# An antibody Fv against an archaeal DUF2769 domain

The surface covered by this antibody was a run of short helices near the target's N-terminus, mixing lysines with hydrophobic side chains and bordered by an acidic loop. The target was a DUF2769 domain-containing protein from Candidatus Bathyarchaeota. All structures were computer models, and all effects on binding were predicted from them, not measured.

Target: MTTNKINKSLCICPTCPTYNECAKDNEELLYCVSGRSITCITKESGCICPACKIAENLGLTKDYFCVYGTEKKQRGLK

Starting design: VH: EVQLVQSGAEVKKPGESLKISCKGSGYSFTDDLIGWVRQMPGKGLEWMGIIDPEDSDTRYSPSFQGQVTISADKSISTAYLQWSSLKASDTAMYYCARFDLYSKSFDFWGQGTLVTVSS VL: DIQMTQSPSSLSASVGDRVTITCRASQSVYKILNWYQQKPGKAPKLLIYAASKLQSGVPSRFSGSGSGTDFTLTISSLQPEDFATYYCQQSLGESYTFGQGTKVEVK

A model of the two together, with the target as the first chain:
Amino acid sequence: MTTNKINKSLCICPTCPTYNECAKDNEELLYCVSGRSITCITKESGCICPACKIAENLGLTKDYFCVYGTEKKQRGLK
Amino acid sequence: EVQLVQSGAEVKKPGESLKISCKGSGYSFTDDLIGWVRQMPGKGLEWMGIIDPEDSDTRYSPSFQGQVTISADKSISTAYLQWSSLKASDTAMYYCARFDLYSKSFDFWGQGTLVTVSS
Amino acid sequence: DIQMTQSPSSLSASVGDRVTITCRASQSVYKILNWYQQKPGKAPKLLIYAASKLQSGVPSRFSGSGSGTDFTLTISSLQPEDFATYYCQQSLGESYTFGQGTKVEVK
């Protein structure tokens, strides 16, 4: 999936309980594609990734991509 | 101050073409998406689609896919909604609105453009 | 598509009343639910986003609550300028859908 603004409009990360003001100020989106938050998100506070249309379309089964990175990273694939 | 200013009311006959406009000011026009919303007389709000004015990429509601064209000209901070052949059932108020990626809401709206299509 | 059903379709109220409007989604939208106000002849105005977050400039008598499928907009003490139609709207999916609206009228 491309990271253009139309695809970003499907992203629900900003409404997630784990998303914080640091992430908003740094305009972070699409953690399931781009990988974990480098500087802003370090702990779990609730996850809505299972509801995300982007994760569904990509067939993803993990969650907390903002904390732990992409599905491939979390599964130890590379 | 963010403003979206739409073109004036239109009275058309079935089969005619039409292009209405929505001009943004008070913010960087290409930073946000523009959505179009239809309101038929006495009815509720219906989302038609969104456009990224930066590259003109679009996403349409299935109900409106192939029925209208959403476009933009970023050099004049303007989005458009157009029909190649109007029907009487296109009679409605049409709003443009700015979509914010972070609130996932339409936070600023144009004043609306009334389109009347009758014989 | 995710369908949004508002209740009631209309209500009559007096200035000072506590007004409650509900919105039900056909499937969970989590907290990805917005409320808009529309007065006759005017564009809609965003009141609440993310189920409960008050938009800048909106009076504190407006509040939103709920998550999942059931949501509520509350006006704690109705003012003359609050007679209007209110819409909920979800933006979880690929299509953004509005409820059918709730008209708040003078009793």

Numbering runs sequentially along each chain. Antibody residues are marked heavy-chain or light-chain, and unmarked residues belong to the target.

1. The first variant had aspartate in place of heavy-chain Glu54, tryptophan in place of heavy-chain Tyr102 and alanine in place of light-chain Ser91. The glutamate had grazed Lys5, the CDR-H3 tyrosine had rested on Pro14, Glu27 and Leu29, and the serine had lacked steady contact. A predicted loss against the starting design followed. No reliable pose emerged, so the cause stayed unclear.

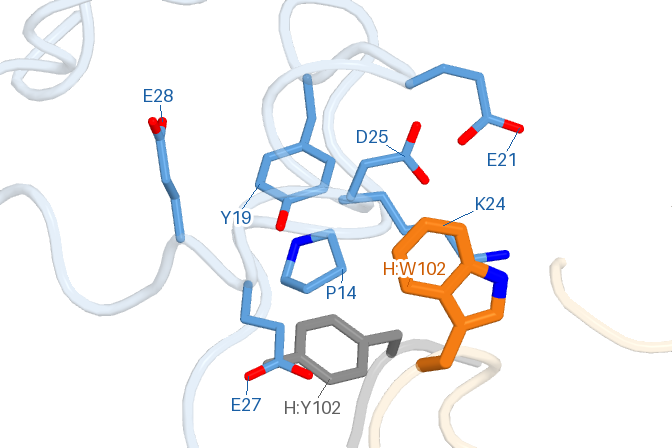
Tryptophan (orange) in place of heavy-chain Tyr102 (gray), overlaid on the earlier pose near target Pro14 and Glu27 (blue). These views use one predicted model apiece and draw its polar contacts as dashes; some don't hold up in repeat predictions, and the text doesn't count them.

2. Tyrosine went in place of heavy-chain Arg59, glutamate in place of heavy-chain Phe99 and arginine in place of light-chain Tyr30. The original arginine had hydrogen-bonded to Ser9 and the Ile6 backbone, the phenylalanine had brushed Ser9, and the tyrosine had covered Ile48 and Ala51. This too was a predicted loss. The pose was uncertain, though sacrificing those bonds and that hydrophobic cover may have contributed.

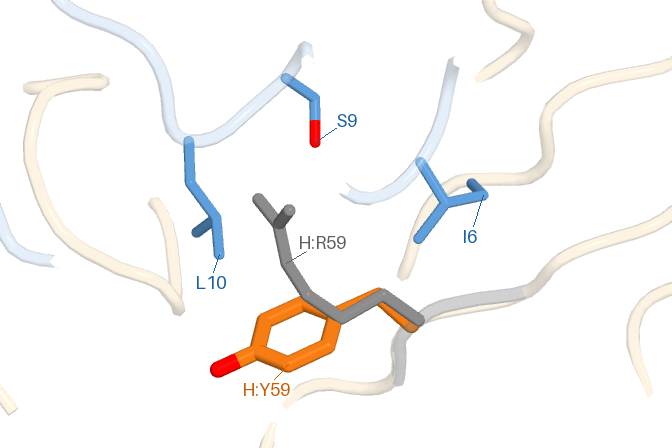
Tyrosine in place of heavy-chain Arg59, overlaid on the earlier pose beside Ile6, Ser9 and Leu10.

3. This variant carried serine in place of heavy-chain Asp31, tyrosine in place of heavy-chain Asp100 and proline in place of light-chain Ile32. The aspartates had made little or no contact, while the CDR-L1 isoleucine had lain against Ile12 and Thr15. The combination brought a predicted gain and became the best design so far. The pose shifted, with the tyrosine hydrogen-bonding to Glu27 and the proline on Thr15. Shedding negative charge near an acidic loop may have helped, but no mutation could be credited individually.

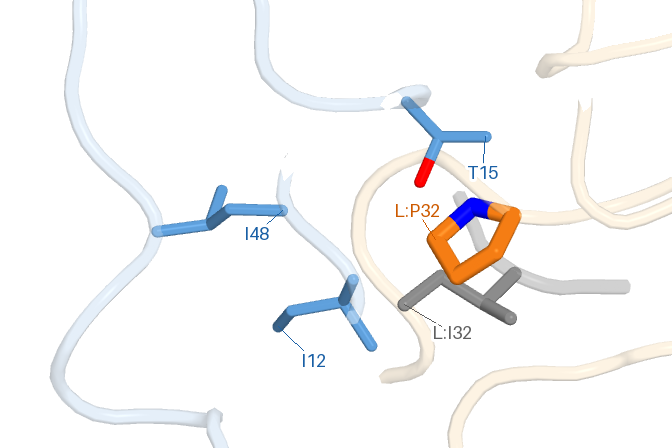
Proline in place of light-chain Ile32, with Ile12, Thr15 and Ile48.

4. Glycine was tried in place of light-chain Lys31, which now lay against Thr15 and Pro17. A predicted gain resulted, and glycine was kept. It only skimmed Thr15 and Ile48, while heavy-chain Asp57 gained a hydrogen bond to Asn7. Removing a long side chain may have let CDR-L1 settle more comfortably.

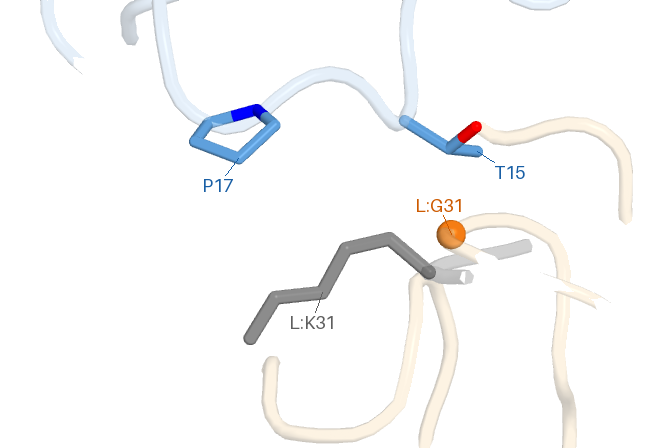
Glycine in place of light-chain Lys31, with Thr15 and Pro17.

5. Phenylalanine went in place of heavy-chain Leu101, a CDR-H3 residue resting on Lys8 and Ser9. The outcome was a predicted loss. The ring touched the same residues, but heavy-chain Asp52 lost its salt bridge to Lys8 and the Asn7 bond disappeared. In this setting, the extra bulk perhaps disturbed nearby polar contacts.

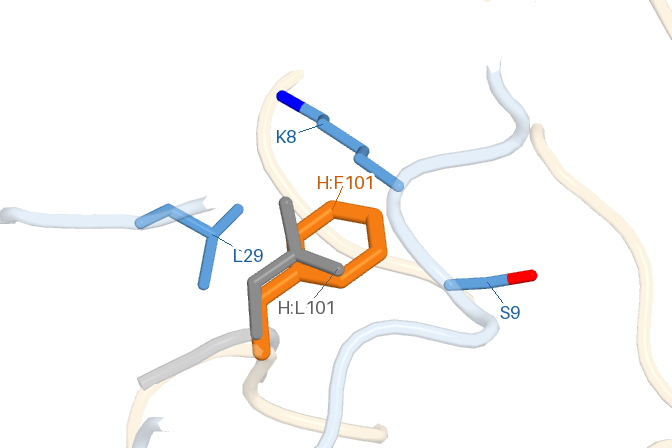
Phenylalanine in place of heavy-chain Leu101, with Lys8, Ser9 and Leu29.

6. Arginine in place of heavy-chain Leu33 came with aspartate in place of light-chain Glu94 and methionine in place of light-chain Tyr96. The leucine had touched Ser9, the glutamate had touched Leu10, and the tyrosine had hydrogen-bonded to the Ser9 backbone. The predicted loss was large. No dependable pose was found, but arginine near the target's lysines was a plausible liability.

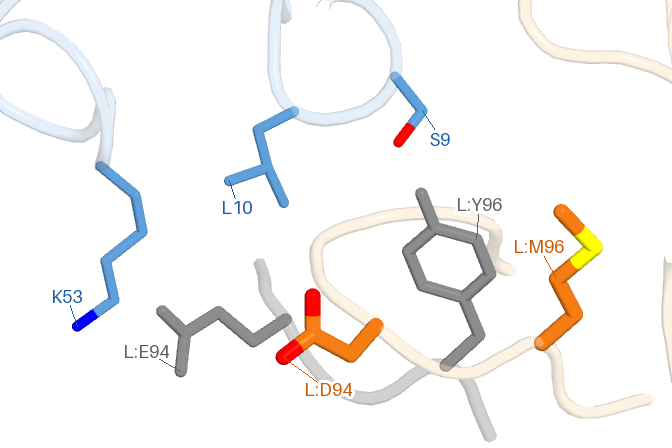
Aspartate in place of light-chain Glu94 and methionine in place of light-chain Tyr96, with Ser9, Leu10 and Lys53.

7. The mutations were phenylalanine in place of heavy-chain Asp52, tyrosine in place of heavy-chain Phe99 and aspartate in place of heavy-chain Leu101. The old residues had, respectively, paired with Lys8, brushed Ser9, and leaned on both. A large predicted loss ensued. The complex could not be modelled confidently, although giving up a salt bridge and hydrophobic packing together was probably costly.

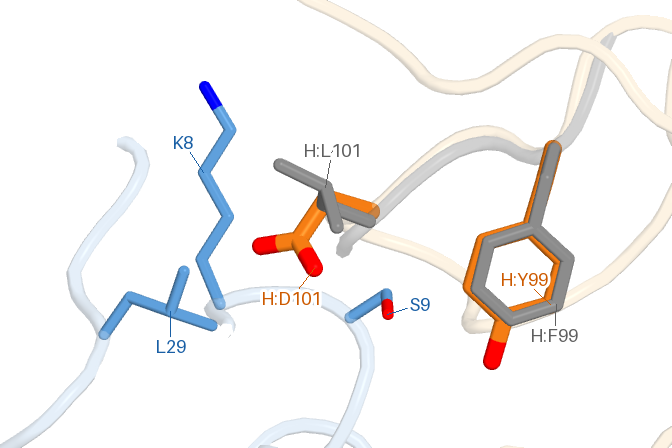
Aspartate in place of heavy-chain Leu101 and tyrosine in place of heavy-chain Phe99, overlaid on the earlier pose near Lys8 and Ser9.

8. Asparagine was put in place of heavy-chain Lys104, which had hydrogen-bonded to the backbone of Ser9 and Cys11 and touched Cys11, Ile12 and Thr15. Predicted binding was essentially unchanged, and lysine stayed. Asparagine kept the Cys11 bond and Thr15 contact while CDR-H1 moved onto Lys5 and Ile6, suggesting that positive charge was dispensable here.

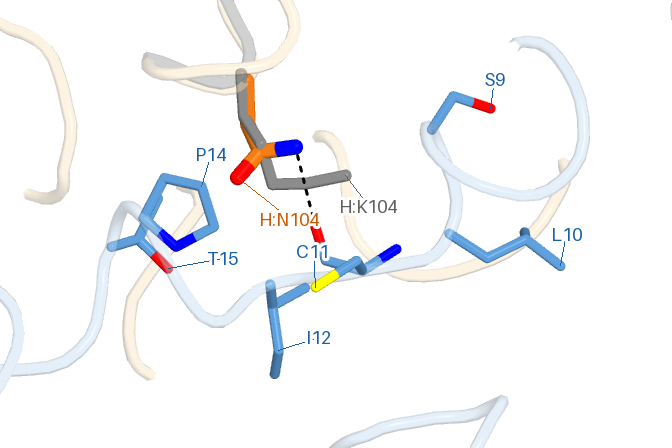
Asparagine in place of heavy-chain Lys104, with Ser9, Cys11, Ile12 and Thr15.

9. Histidine was then tried in place of heavy-chain Lys104, the same partner of the Ser9 and Cys11 backbone. This gave a predicted gain and was carried forward. CDR-H1 moved as it had with asparagine, but histidine also preserved the Ser9 bond and Ile12 contact. Its ring seemed to combine hydrogen bonding with a useful packing surface.

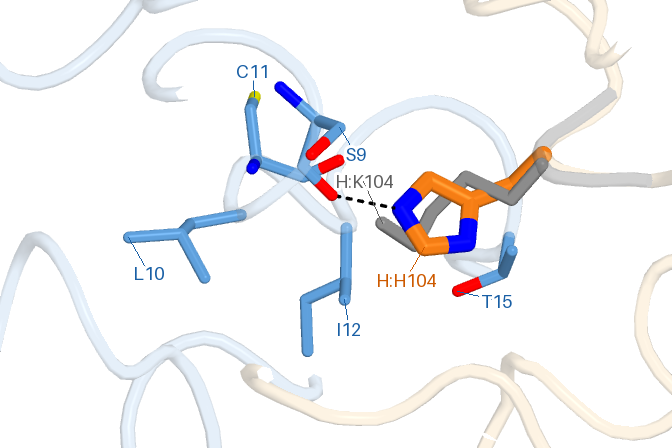
Histidine in place of heavy-chain Lys104, with Ser9, Cys11, Ile12 and Thr15.

10. This variant had serine in place of heavy-chain Phe29, tyrosine in place of heavy-chain Asp32 and phenylalanine in place of heavy-chain Leu101. The first had lacked steady contact, the second had grazed Lys5, and the leucine had covered Lys5, Lys8 and Ser9. A predicted gain made this the best design so far. Both new CDR-H1 residues formed backbone hydrogen bonds with Lys5, and heavy-chain Ser31 and Tyr102 bonded to Glu27. The new phenylalanine kept leucine's contacts; given variant 5, its value probably depended on its surroundings.

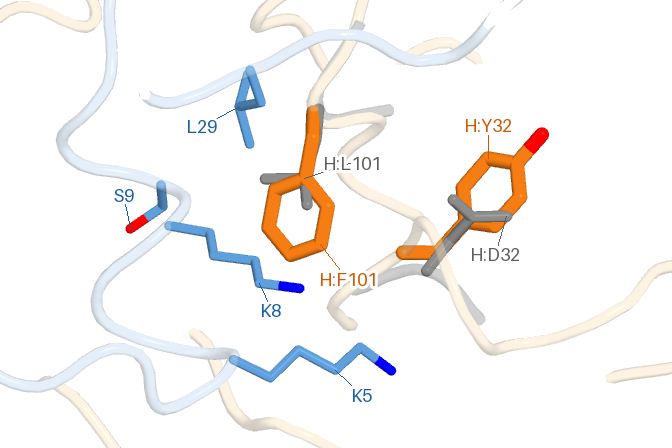
Phenylalanine in place of heavy-chain Leu101 and tyrosine in place of heavy-chain Asp32, with Lys5, Lys8 and Ser9.

11. Threonine went in place of heavy-chain Tyr102, which had bonded to the Glu27 backbone and lain across Glu27, Glu28 and Leu29. It produced a large predicted loss. Threonine hydrogen-bonded to Lys24 and touched Glu27, but was apparently too short to cover the loop.

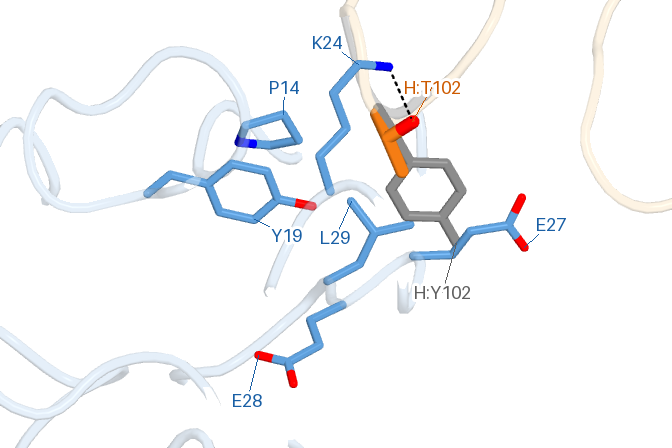
Threonine in place of heavy-chain Tyr102, with Lys24, Glu27, Glu28 and Leu29.

12. Aspartate was tested in place of heavy-chain Tyr102, the ring spanning Glu27 to Leu29. Again the predicted loss was large. Aspartate bonded to Tyr19 but sat close to Glu27, likely adding charge repulsion to the cost of removing the ring.

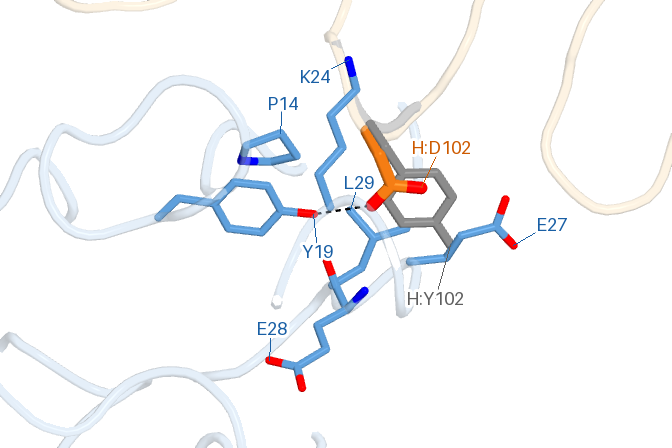
Aspartate in place of heavy-chain Tyr102, with Tyr19, Glu27 and Leu29.

13. Methionine went in place of both heavy-chain Tyr32 and heavy-chain Phe101, with serine in place of light-chain Gly31. The aromatic residues had both engaged Lys5, and the glycine had skimmed Thr15 and Ile48. Together they gave a predicted loss. Serine bonded to the Thr15 backbone, but neither methionine held Lys5, and that looser grip may have outweighed the new bond.

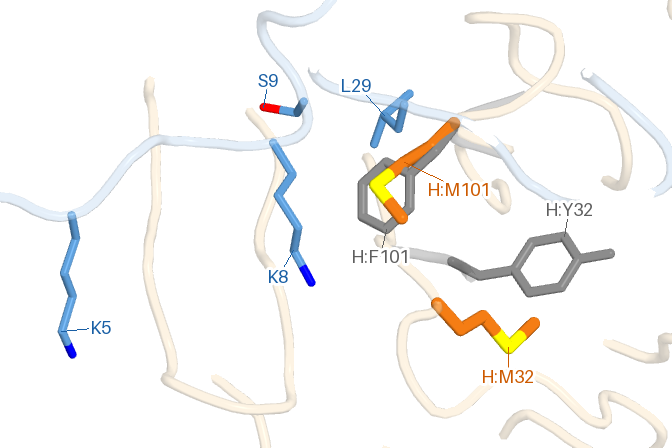
Methionine in place of heavy-chain Phe101 and Tyr32, with Lys5, Lys8 and Leu29.

14. Serine was placed in CDR-H1 in place of heavy-chain Leu33, which had rested on Lys5 and Ile6. The prediction hardly moved, and leucine was retained. Serine only brushed Ser9 and the backbone bonds with Lys5 vanished, but hydrogen bonds elsewhere to Asn7 and Ser9 apparently compensated.

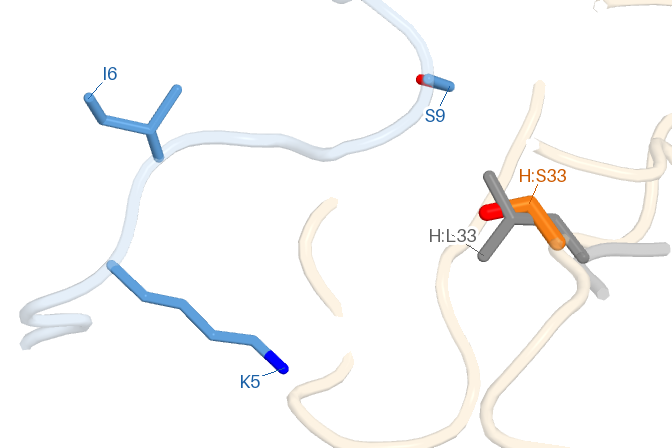
Serine in place of heavy-chain Leu33, with Lys5, Ile6 and Ser9.

15. Serine in place of heavy-chain Asp52 accompanied lysine in place of heavy-chain Tyr102 and glycine in place of light-chain Leu92. The originals had supplied a salt bridge to Lys5, cover for the Glu27 loop and packing against Ile12. A large predicted loss followed. No trustworthy pose remained, though removing the tyrosine had already proved costly in single mutations.

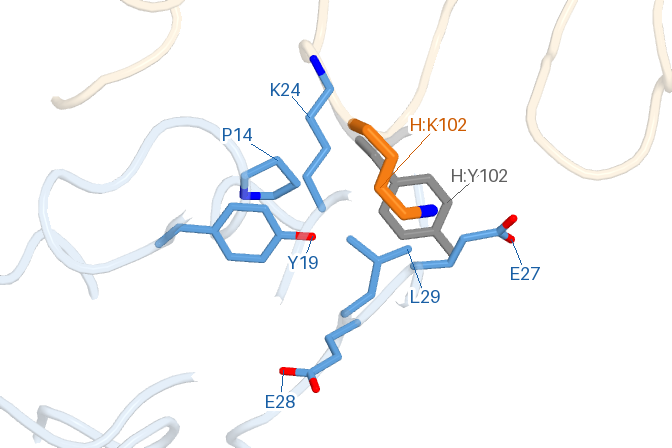
Lysine in place of heavy-chain Tyr102, with Glu27, Glu28 and Leu29.

16. Tryptophan was tried in place of heavy-chain Phe101, which had covered Lys5, Lys8 and Ser9. The result was a predicted loss. The larger ring lay instead against Pro14, Lys24, Glu27 and Leu29, suggesting that it had outgrown the original site.

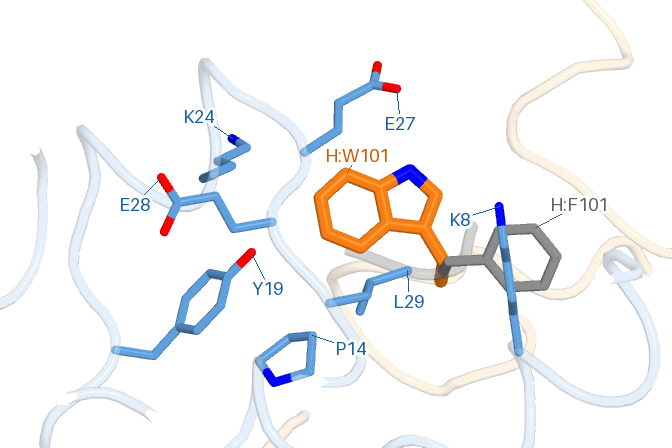
Tryptophan in place of heavy-chain Phe101, with Lys8, Pro14, Glu27 and Leu29.

17. Leucine went in place of light-chain Pro32, which had sat against Ile12 and Thr15. This brought a large predicted loss. Leucine touched the same residues, while light-chain Leu92 left Ile12 and light-chain Tyr49 lost its bond to Lys24. The contacts hardly explained so large an effect; proline's rigid shape may have mattered.

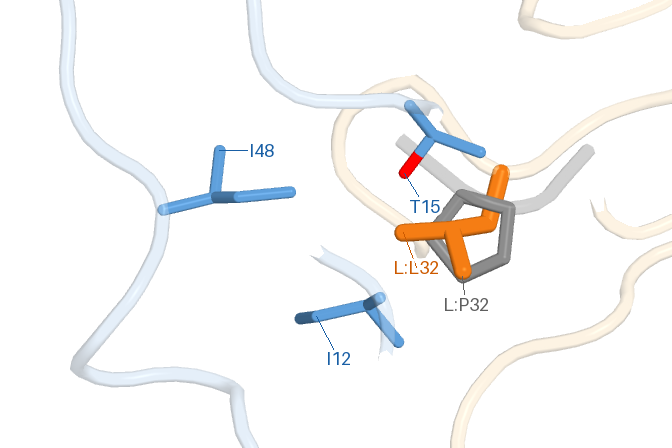
Leucine in place of light-chain Pro32, with Ile12, Thr15 and Ile48.

18. Arginine in place of heavy-chain Ile50 came with glycine in place of light-chain Tyr30 and serine in place of light-chain Pro32. The originals had covered, respectively, Ile6, the Ile48 and Ala51 patch, and Ile12 with Thr15. The predicted loss was large. The replacements made little or no contact, so forfeited hydrophobic packing was the likely reason.

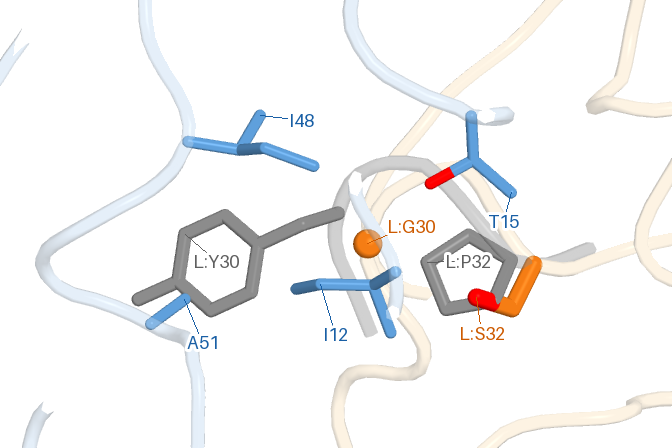
Serine in place of light-chain Pro32 and glycine in place of light-chain Tyr30, with Ile12, Thr15, Ile48 and Ala51.

The best design overall was variant 10, a large predicted gain over the start with a confidently modelled interface. It carried heavy-chain Ser29, Ser31, Tyr32, Tyr100, Phe101 and His104, and light-chain Gly31 and Pro32.

Final design: VH: EVQLVQSGAEVKKPGESLKISCKGSGYSSTSYLIGWVRQMPGKGLEWMGIIDPEDSDTRYSPSFQGQVTISADKSISTAYLQWSSLKASDTAMYYCARFYFYSHSFDFWGQGTLVTVSS VL: DIQMTQSPSSLSASVGDRVTITCRASQSVYGPLNWYQQKPGKAPKLLIYAASKLQSGVPSRFSGSGSGTDFTLTISSLQPEDFATYYCQQSLGESYTFGQGTKVEVK

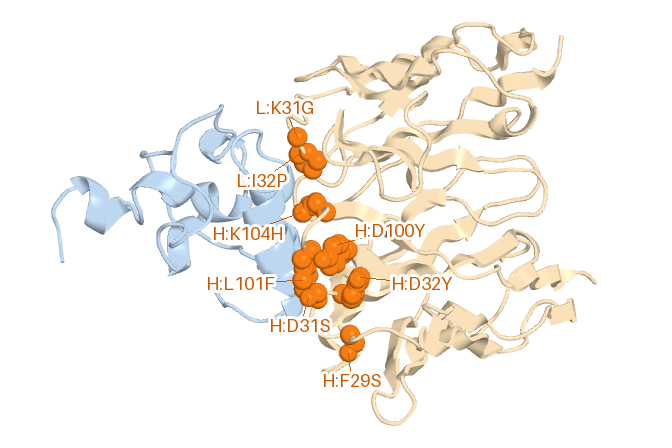
The final complex, with the target pale blue, the antibody pale orange and side chains differing from the start as orange spheres.

The predictions favored tyrosine at heavy-chain 102 across the Glu27 loop, histidine at heavy-chain 104 against the Ser9 and Cys11 backbone, and compact glycine and proline at light-chain 31 and 32 beside Thr15. They favored surrounding Lys5 with CDR-H1 backbone bonds, acidic heavy-chain 52 and 54, and a hydrophobic heavy-chain 101 no larger than phenylalanine. Hydrophobic cover from heavy-chain 50 on Ile6, light-chain 92 on Ile12 and light-chain 30 on Ile48 also appeared useful, although these positions were never tested alone. They disfavored short or acidic side chains at heavy-chain 102, tryptophan at heavy-chain 101 and leucine at light-chain 32.